Single changes to a minibinder against an immunity protein 30 domain-containing protein

The target is an immunity protein 30 domain-containing protein from Bacillota, and the sequence used may be one domain of it. The site is largely helical and mixes hydrophobic, polar and charged side chains.

Target sequence: MIMSNFYELSEEEKQIIEDTKGKVAEITSEIFMLLNKQFDDTTELERQILATFCFGIINGIVFERDIPPLQAHSITHSLLVARFNYSEDQAEDFTQELINSTDEEYHPVMFSIIRRGIDGYRQYLNDDKAQLRVNIIEVLDIINSESD

Starting binder, 71 residues: MERLRELARKLMRLARKKMEENPDNKIEYIIILLFAVFIIMRLLIFEKIDEEEEEEIIEILEELIEKLEEE

Predicted complex (target, then binder):
Amino acid sequence: MIMSNFYELSEEEKQIIEDTKGKVAEITSEIFMLLNKQFDDTTELERQILATFCFGIINGIVFERDIPPLQAHSITHSLLVARFNYSEDQAEDFTQELINSTDEEYHPVMFSIIRRGIDGYRQYLNDDKAQLRVNIIEVLDIINSESD
Amino acid sequence: MERLRELARKLMRLARKKMEENPDNKIEYIIILLFAVFIIMRLLIFEKIDEEEEEEIIEILEELIEKLEEE
Repeated sequence: MIMSNFYELSEEEKQIIEDTKGKVAEITSEIFMLLNKQFDDTTELERQILATFCFGIINGIVFERDIPPLQAHSITHSLLVARFNYSEDQAEDFTQELINSTDEEYHPVMFSIIRRGIDGYRQYLNDDKAQLRVNIIEVLDIINSESD
Repeated sequence: MERLRELARKLMRLARKKMEENPDNKIEYIIILLFAVFIIMRLLIFEKIDEEEEEEIIEILEELIEKLEEE
């Protein structure tokens, strides 16, 4: 009898995933606090860049907690809907774009932002708020550089 | 670790191509794509993988690549 990994979430695994969604939301709130901005103070492009940064953070947490890739996708989708005000369809499309952007040749800029998010999770874990803030500001400056 | 990274990127590109070719039947290719992404992200996060584990993953990636190339 062959069982699919898709069907086999224990109650413990489900709890870890829900706790992880909560942790991601907590870190996202910290990011806005470090920027001294509310969500409504951000542009759509800023939101996309911050969501891309958070995708790197999600992957850091996911590997720390041994969460399977399908559930990492689910956590990403949940963040976009719950914290970044995406519709379900918009979240599905952007999650796919984030996944594709783990290939540097597909989207070098998004790839570099994802890497910055991985660094951001490490900075968060080390309670290095000054470095995390600088990291986020440098990522957002990519917009200003390209808008010139 | 260069070999592992190259295979994971190749698998990503093949899975993505298969998803585009099969818009009404994507789920198998999405699972394969997410596995390749998992390997790439692990390499970015940890910088090292145990040699025995690396060889195991290489074999899996090569099998998945071969499967997708035959389809």

All structures and binding effects described here are computed and have yet to be checked by experiment. Each variant makes one change to the baseline, the best design up to that point, which is initially the starting binder.

1. L44E puts an acid in the binder's second helix. The starting binder cannot be placed reliably on the target, so L44 has no assigned contacts. With L44E in place, the target is predicted to be engaged less well than by the baseline. The placement stays uncertain, leaving no contacts to explain the decline.

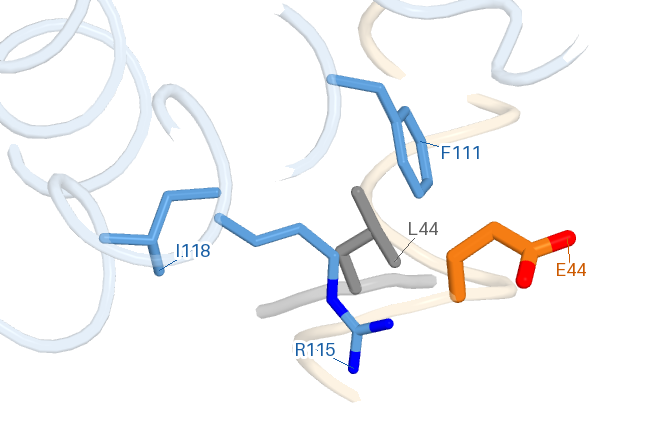
L44E beside target F111, R115 and I118, with the old side chain gray, the new one orange and target residues blue. Dashes in these pictures mark polar contacts in a single prediction; the text follows the consensus of the predictions, so the two can differ.

2. M41E replaces another hydrophobic residue of the second helix, also without established partners. This variant looks like a worse binder in the prediction. It too lacks a dependable pose, although losing a nonpolar side chain is a plausible cost.

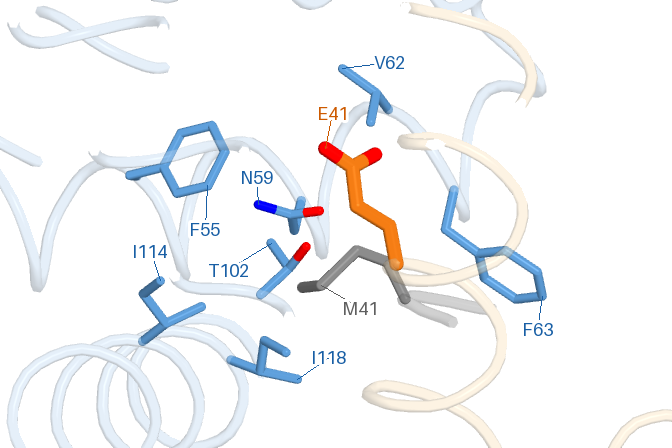
M41E with target residues including N59, F63, T102 and I118.

3. R42K exchanges one basic residue for another on the same helix, where R42 has no defined contacts. The binder's computed hold on the target is stronger, and R42K enters the baseline. A credible pose emerges, with K42 against target F63. Lysine's slimmer tip may fit beside the ring more easily than arginine's guanidinium group.

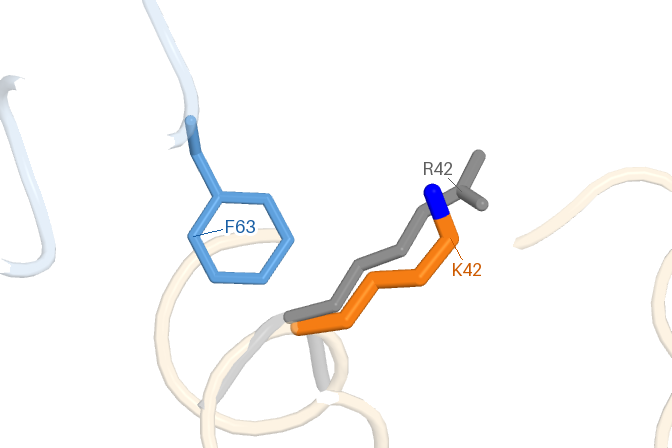
R42K beside target F63.

4. F38H alters a second-helix residue that rests on target F63 and P69. The binder is predicted to hold the target far more firmly, and the baseline becomes R42K+F38H. H38 keeps both partners, while binder F35 loses contact with target I2. The contacts do not explain the gain, but a smaller, more polar ring may suit this spot.

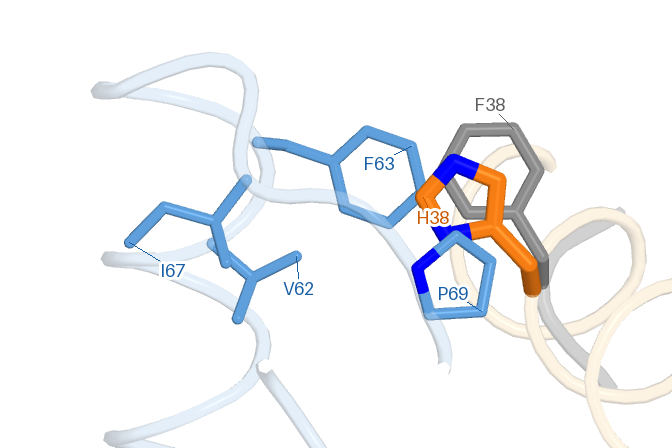
F38H with target V62, F63, I67 and P69.

5. H38L replaces that ring on target F63 and P69 with a branched aliphatic group. The predicted effect is much weaker binding. The pose becomes uncertain, suggesting that hydrophobicity cannot substitute for histidine's flat shape and polarity.

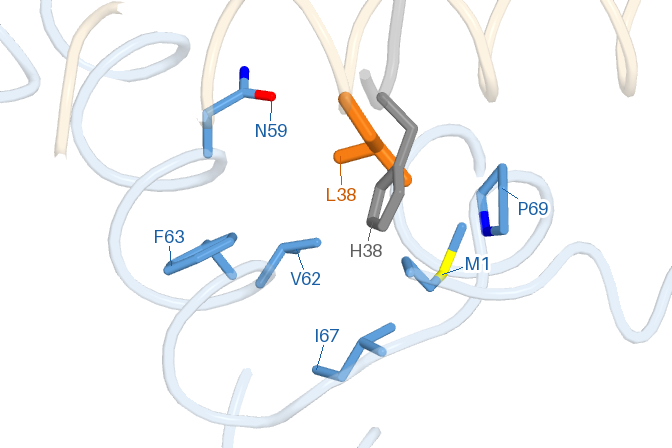
H38L with target residues including F63 and P69.

6. L34Q changes a second-helix leucine that lies against target L70, H73 and I99. This binder is expected to bind much less avidly than the baseline. Q34 only grazes P69, H73 and I99, so it seems to give up leucine's packing without a useful polar interaction in return.

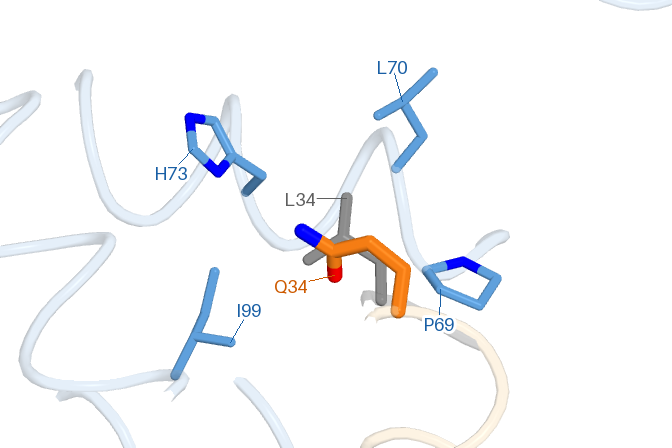
L34Q with target P69, L70, H73 and I99.

7. K42D reverses the charge of the residue lying on target F63. With K42D, predicted engagement is far worse, and no reliable pose remains. Aspartate probably lacks the length to cover the ring, and its charge may be unwelcome on an acidic target.

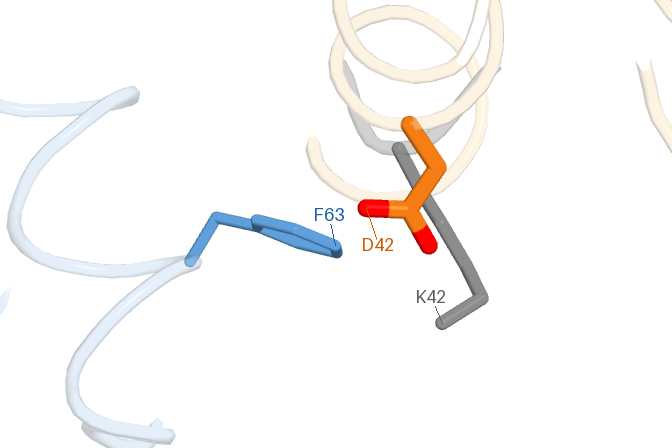
K42D beside target F63.

8. L34D places a short acid where leucine meets target L70, H73 and I99. The variant looks like neither a better nor a worse binder in the model, and L34 stays. D34 contacts P69 and hydrogen-bonds to H73. Binder I31 and V37 pick up target Y7 and I99, respectively, while binder M41 loses I118. The hydrogen bond, which glutamine did not form, may offset the lost leucine packing.

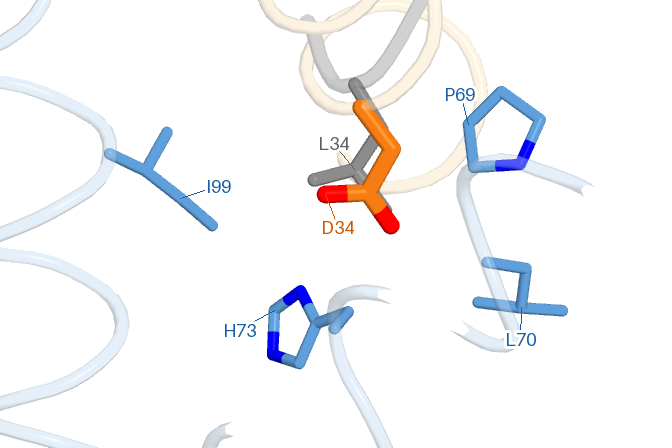
L34D with target P69, L70, H73 and I99.

9. L44F enlarges a residue that now sits against target F111, R115 and I118. The modelled hold is much weaker. F44 touches the same residues, so the contacts offer no explanation, though a rigid ring may fit poorly among them.

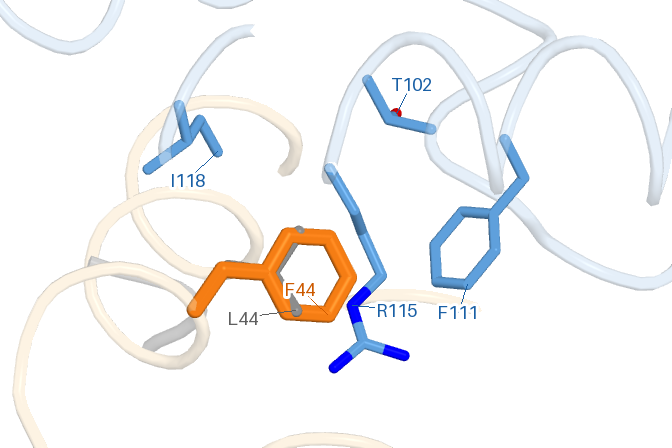
L44F with target T102, F111, R115 and I118.

10. R16Y removes a first-helix arginine that contacts target N100 and Y106 and forms a salt bridge with D103. The binder is expected to hold the target about as firmly, and R16 is retained. Y16 lies against Q96 instead, suggesting that this salt bridge is dispensable or that the new packing compensates.

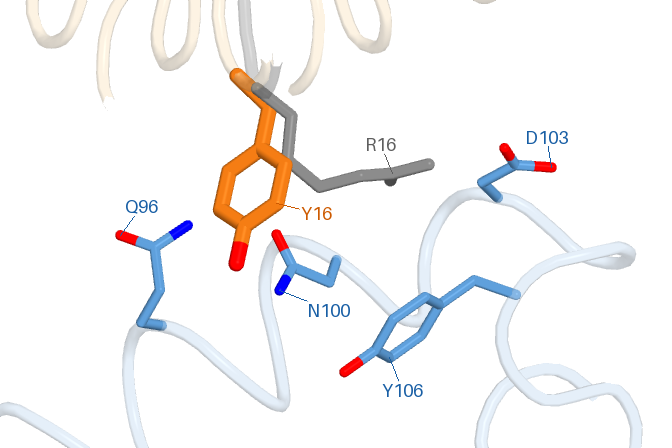
R16Y with target Q96, N100, D103 and Y106.

11. I40Y introduces a large aromatic residue in the second helix, where isoleucine only brushes target T102. Binding is predicted to become much weaker. Y40 presses on T102 and binder I31 gains target F6, but binder M41 and L44 lose target I114 and I118, respectively. The added bulk may push the helix away from those hydrophobic partners.

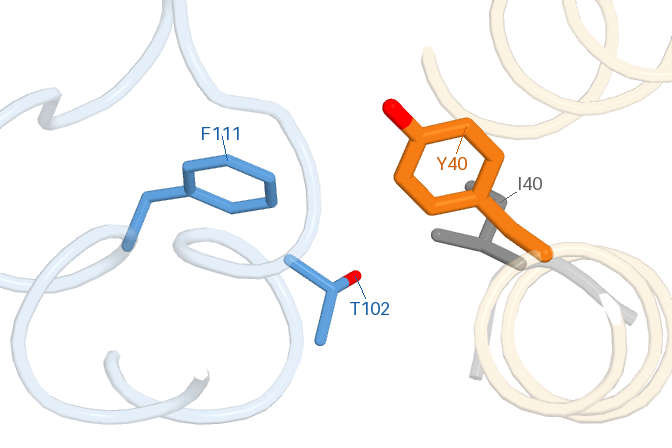
I40Y with target T102 and F111.

12. M12Q makes a first-helix residue polar where it lies against target D103. The variant is predicted to bind more avidly, and M12Q joins the baseline. Q12 hydrogen-bonds to target T102 and the backbone of I99. Binder R9 gains a hydrogen bond to the T102 backbone and contact with D103, while binder M41 loses I114. An amide probably satisfies this polar stretch better than methionine can.

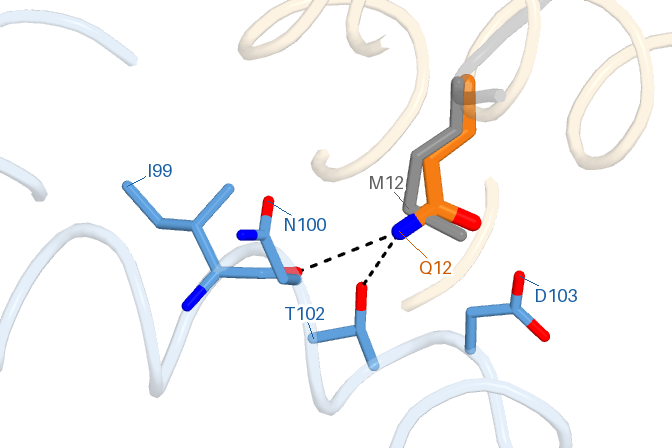
M12Q with target I99, N100, T102 and D103.

13. I40L moves the branch point of a side chain in marginal contact with target T102. The target is engaged less well in the prediction. L40 is just as peripheral, but binder R9 loses its contacts with T102 and D103. The altered shape may disturb how the binder's helices sit together.

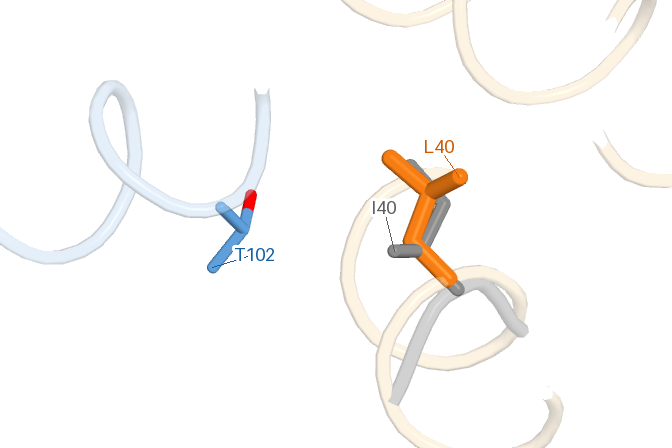
I40L beside target T102.

14. V37S puts a hydroxyl on a second-helix residue that rests on target T102. Its predicted binding is about level with the baseline, which keeps V37. S37 preserves the contact and hydrogen-bonds to T102, while binder Q12 gains contact with D103 but loses its bond to the I99 backbone. These shifts may cancel.

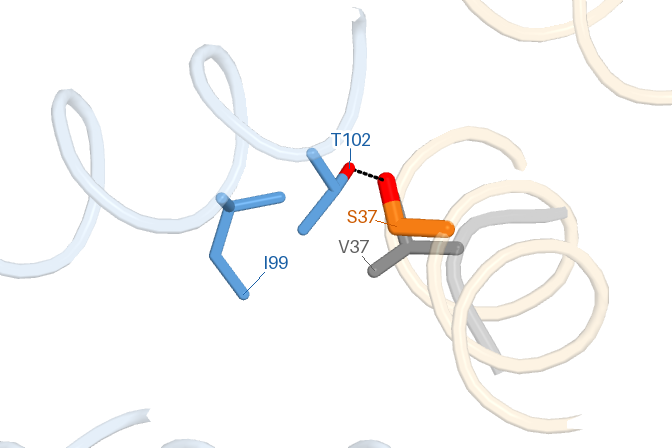
V37S with target I99 and T102.

15. K26Y changes a residue early in the second helix that has no persistent target contact. The computed hold is essentially unchanged, and K26 stays. Y26 also finds no regular partner, as expected for a position outside the interface.

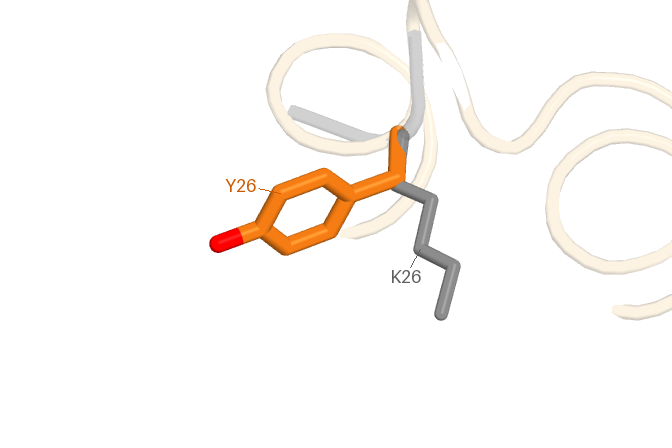
K26Y, with no target residue near enough to be drawn.

16. F35D replaces a second-helix ring that, in the current baseline, touches target I2. The binder is predicted to hold the target about as firmly, and the change is not adopted. D35 merely skims P69, so the I2 contact appears to contribute little.

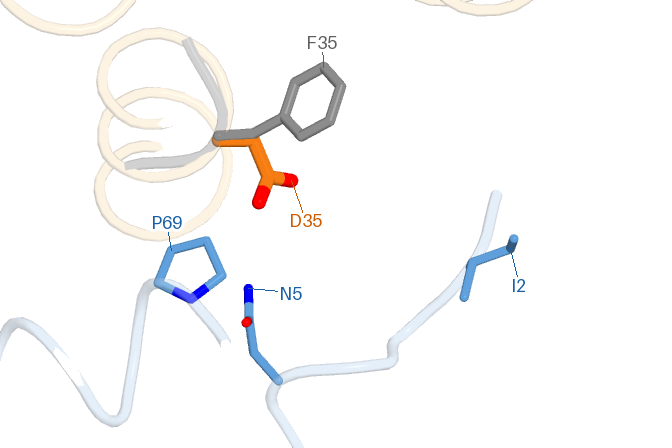
F35D with target I2, N5 and P69.

17. L44R places a positive charge where leucine now contacts target F111 and R115. The computed result is far weaker binding. The binder loses its defined placement, perhaps because arginine is repelled by R115 and ill suited to the nonpolar surface around it.

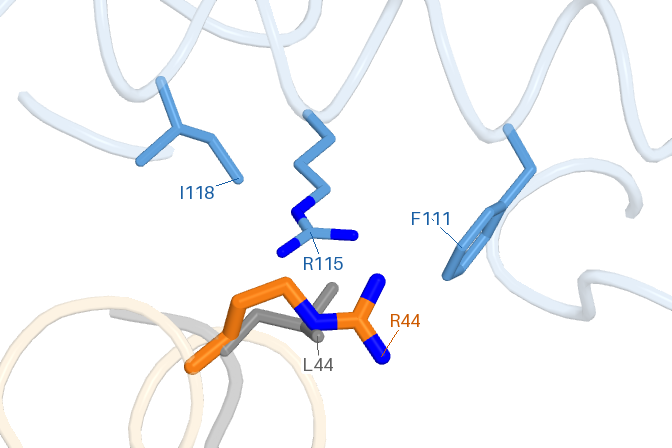
L44R with target F111, R115 and I118.

18. L44M substitutes an unbranched hydrophobic chain for the leucine on target F111 and R115. The variant is expected to bind about as avidly as the baseline, so L44 remains. M44 contacts F111 and I118. Methionine is uncharged and flexible, which may let it fit where glutamate, arginine and phenylalanine fare poorly.

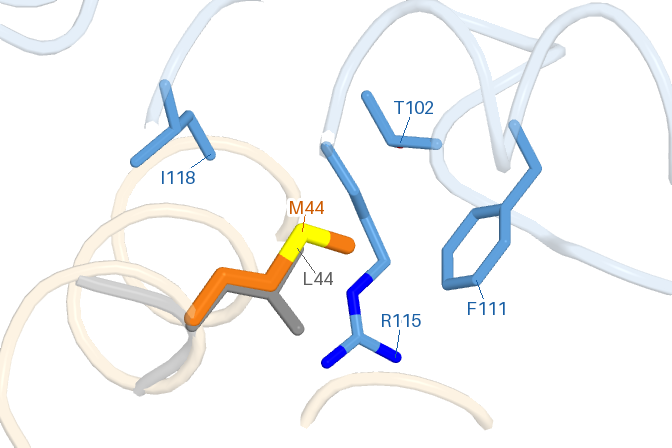
L44M with target T102, F111, R115 and I118.

19. H38P puts proline within the second helix, in place of the histidine on target F63 and P69. Modelled engagement is far worse, with no trustworthy pose. Proline removes the imidazole ring and probably also distorts the helix.

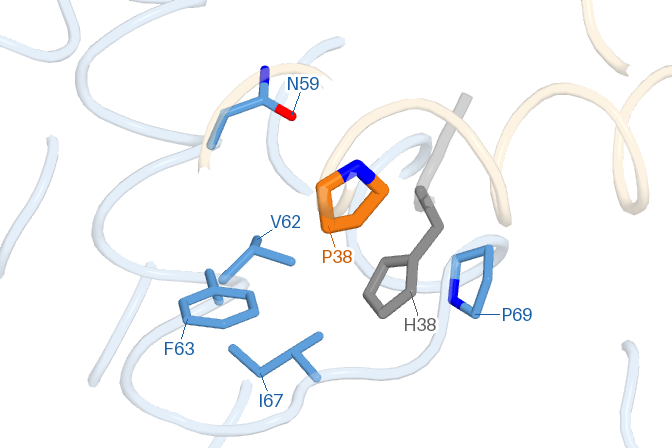
H38P with target residues including F63 and P69.

The best design is M12Q+F38H+R42K. It is predicted to bind far better than the starting binder, and its modelled interface is well defined.

Final binder: MERLRELARKLQRLARKKMEENPDNKIEYIIILLFAVHIIMKLLIFEKIDEEEEEEIIEILEELIEKLEEE

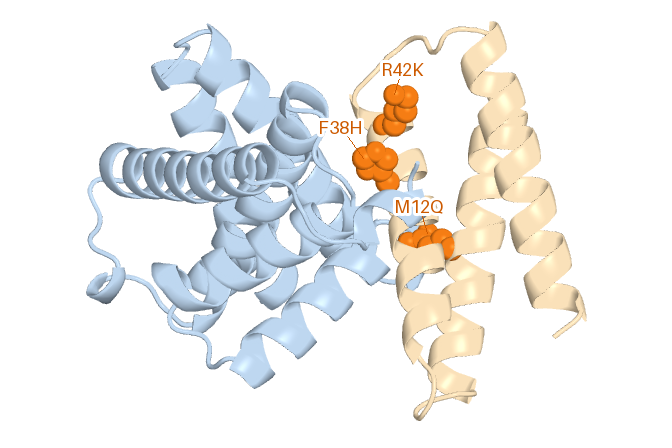
The final complex, with the target pale blue, the binder pale orange and side chains that differ from the start as orange spheres.

The predictions favor a second helix that covers the target's hydrophobic residues. Binder H38, M41, K42 and I45, with loop residue F46, gather around target F63, while M41 and I45 also reach N59 and I118. Histidine is the best residue tried at binder position 38, and lysine at 42. Position 44, facing target F111 and R115, favors leucine or methionine. Position 34 accepts leucine for packing or aspartate for a hydrogen bond to target H73, and position 37 accepts valine or serine against T102.

On the first helix, the predictions favor polar groups. Binder Q12 and R9 hydrogen-bond to the target around I99 and T102, and binder R13 forms salt bridges with D103 and E105, although R9 and R13 were not varied. Positions 16, 26 and 35 each tolerate the one replacement tried.

The changes to avoid, by these predictions, are leucine or proline at 38, aspartate at 42, glutamine at 34, tyrosine or leucine at 40, and glutamate, arginine or phenylalanine at 44. Glutamate at 41 is also disfavored, though, like glutamate at 44, it was tested only before the binder had a reliable pose.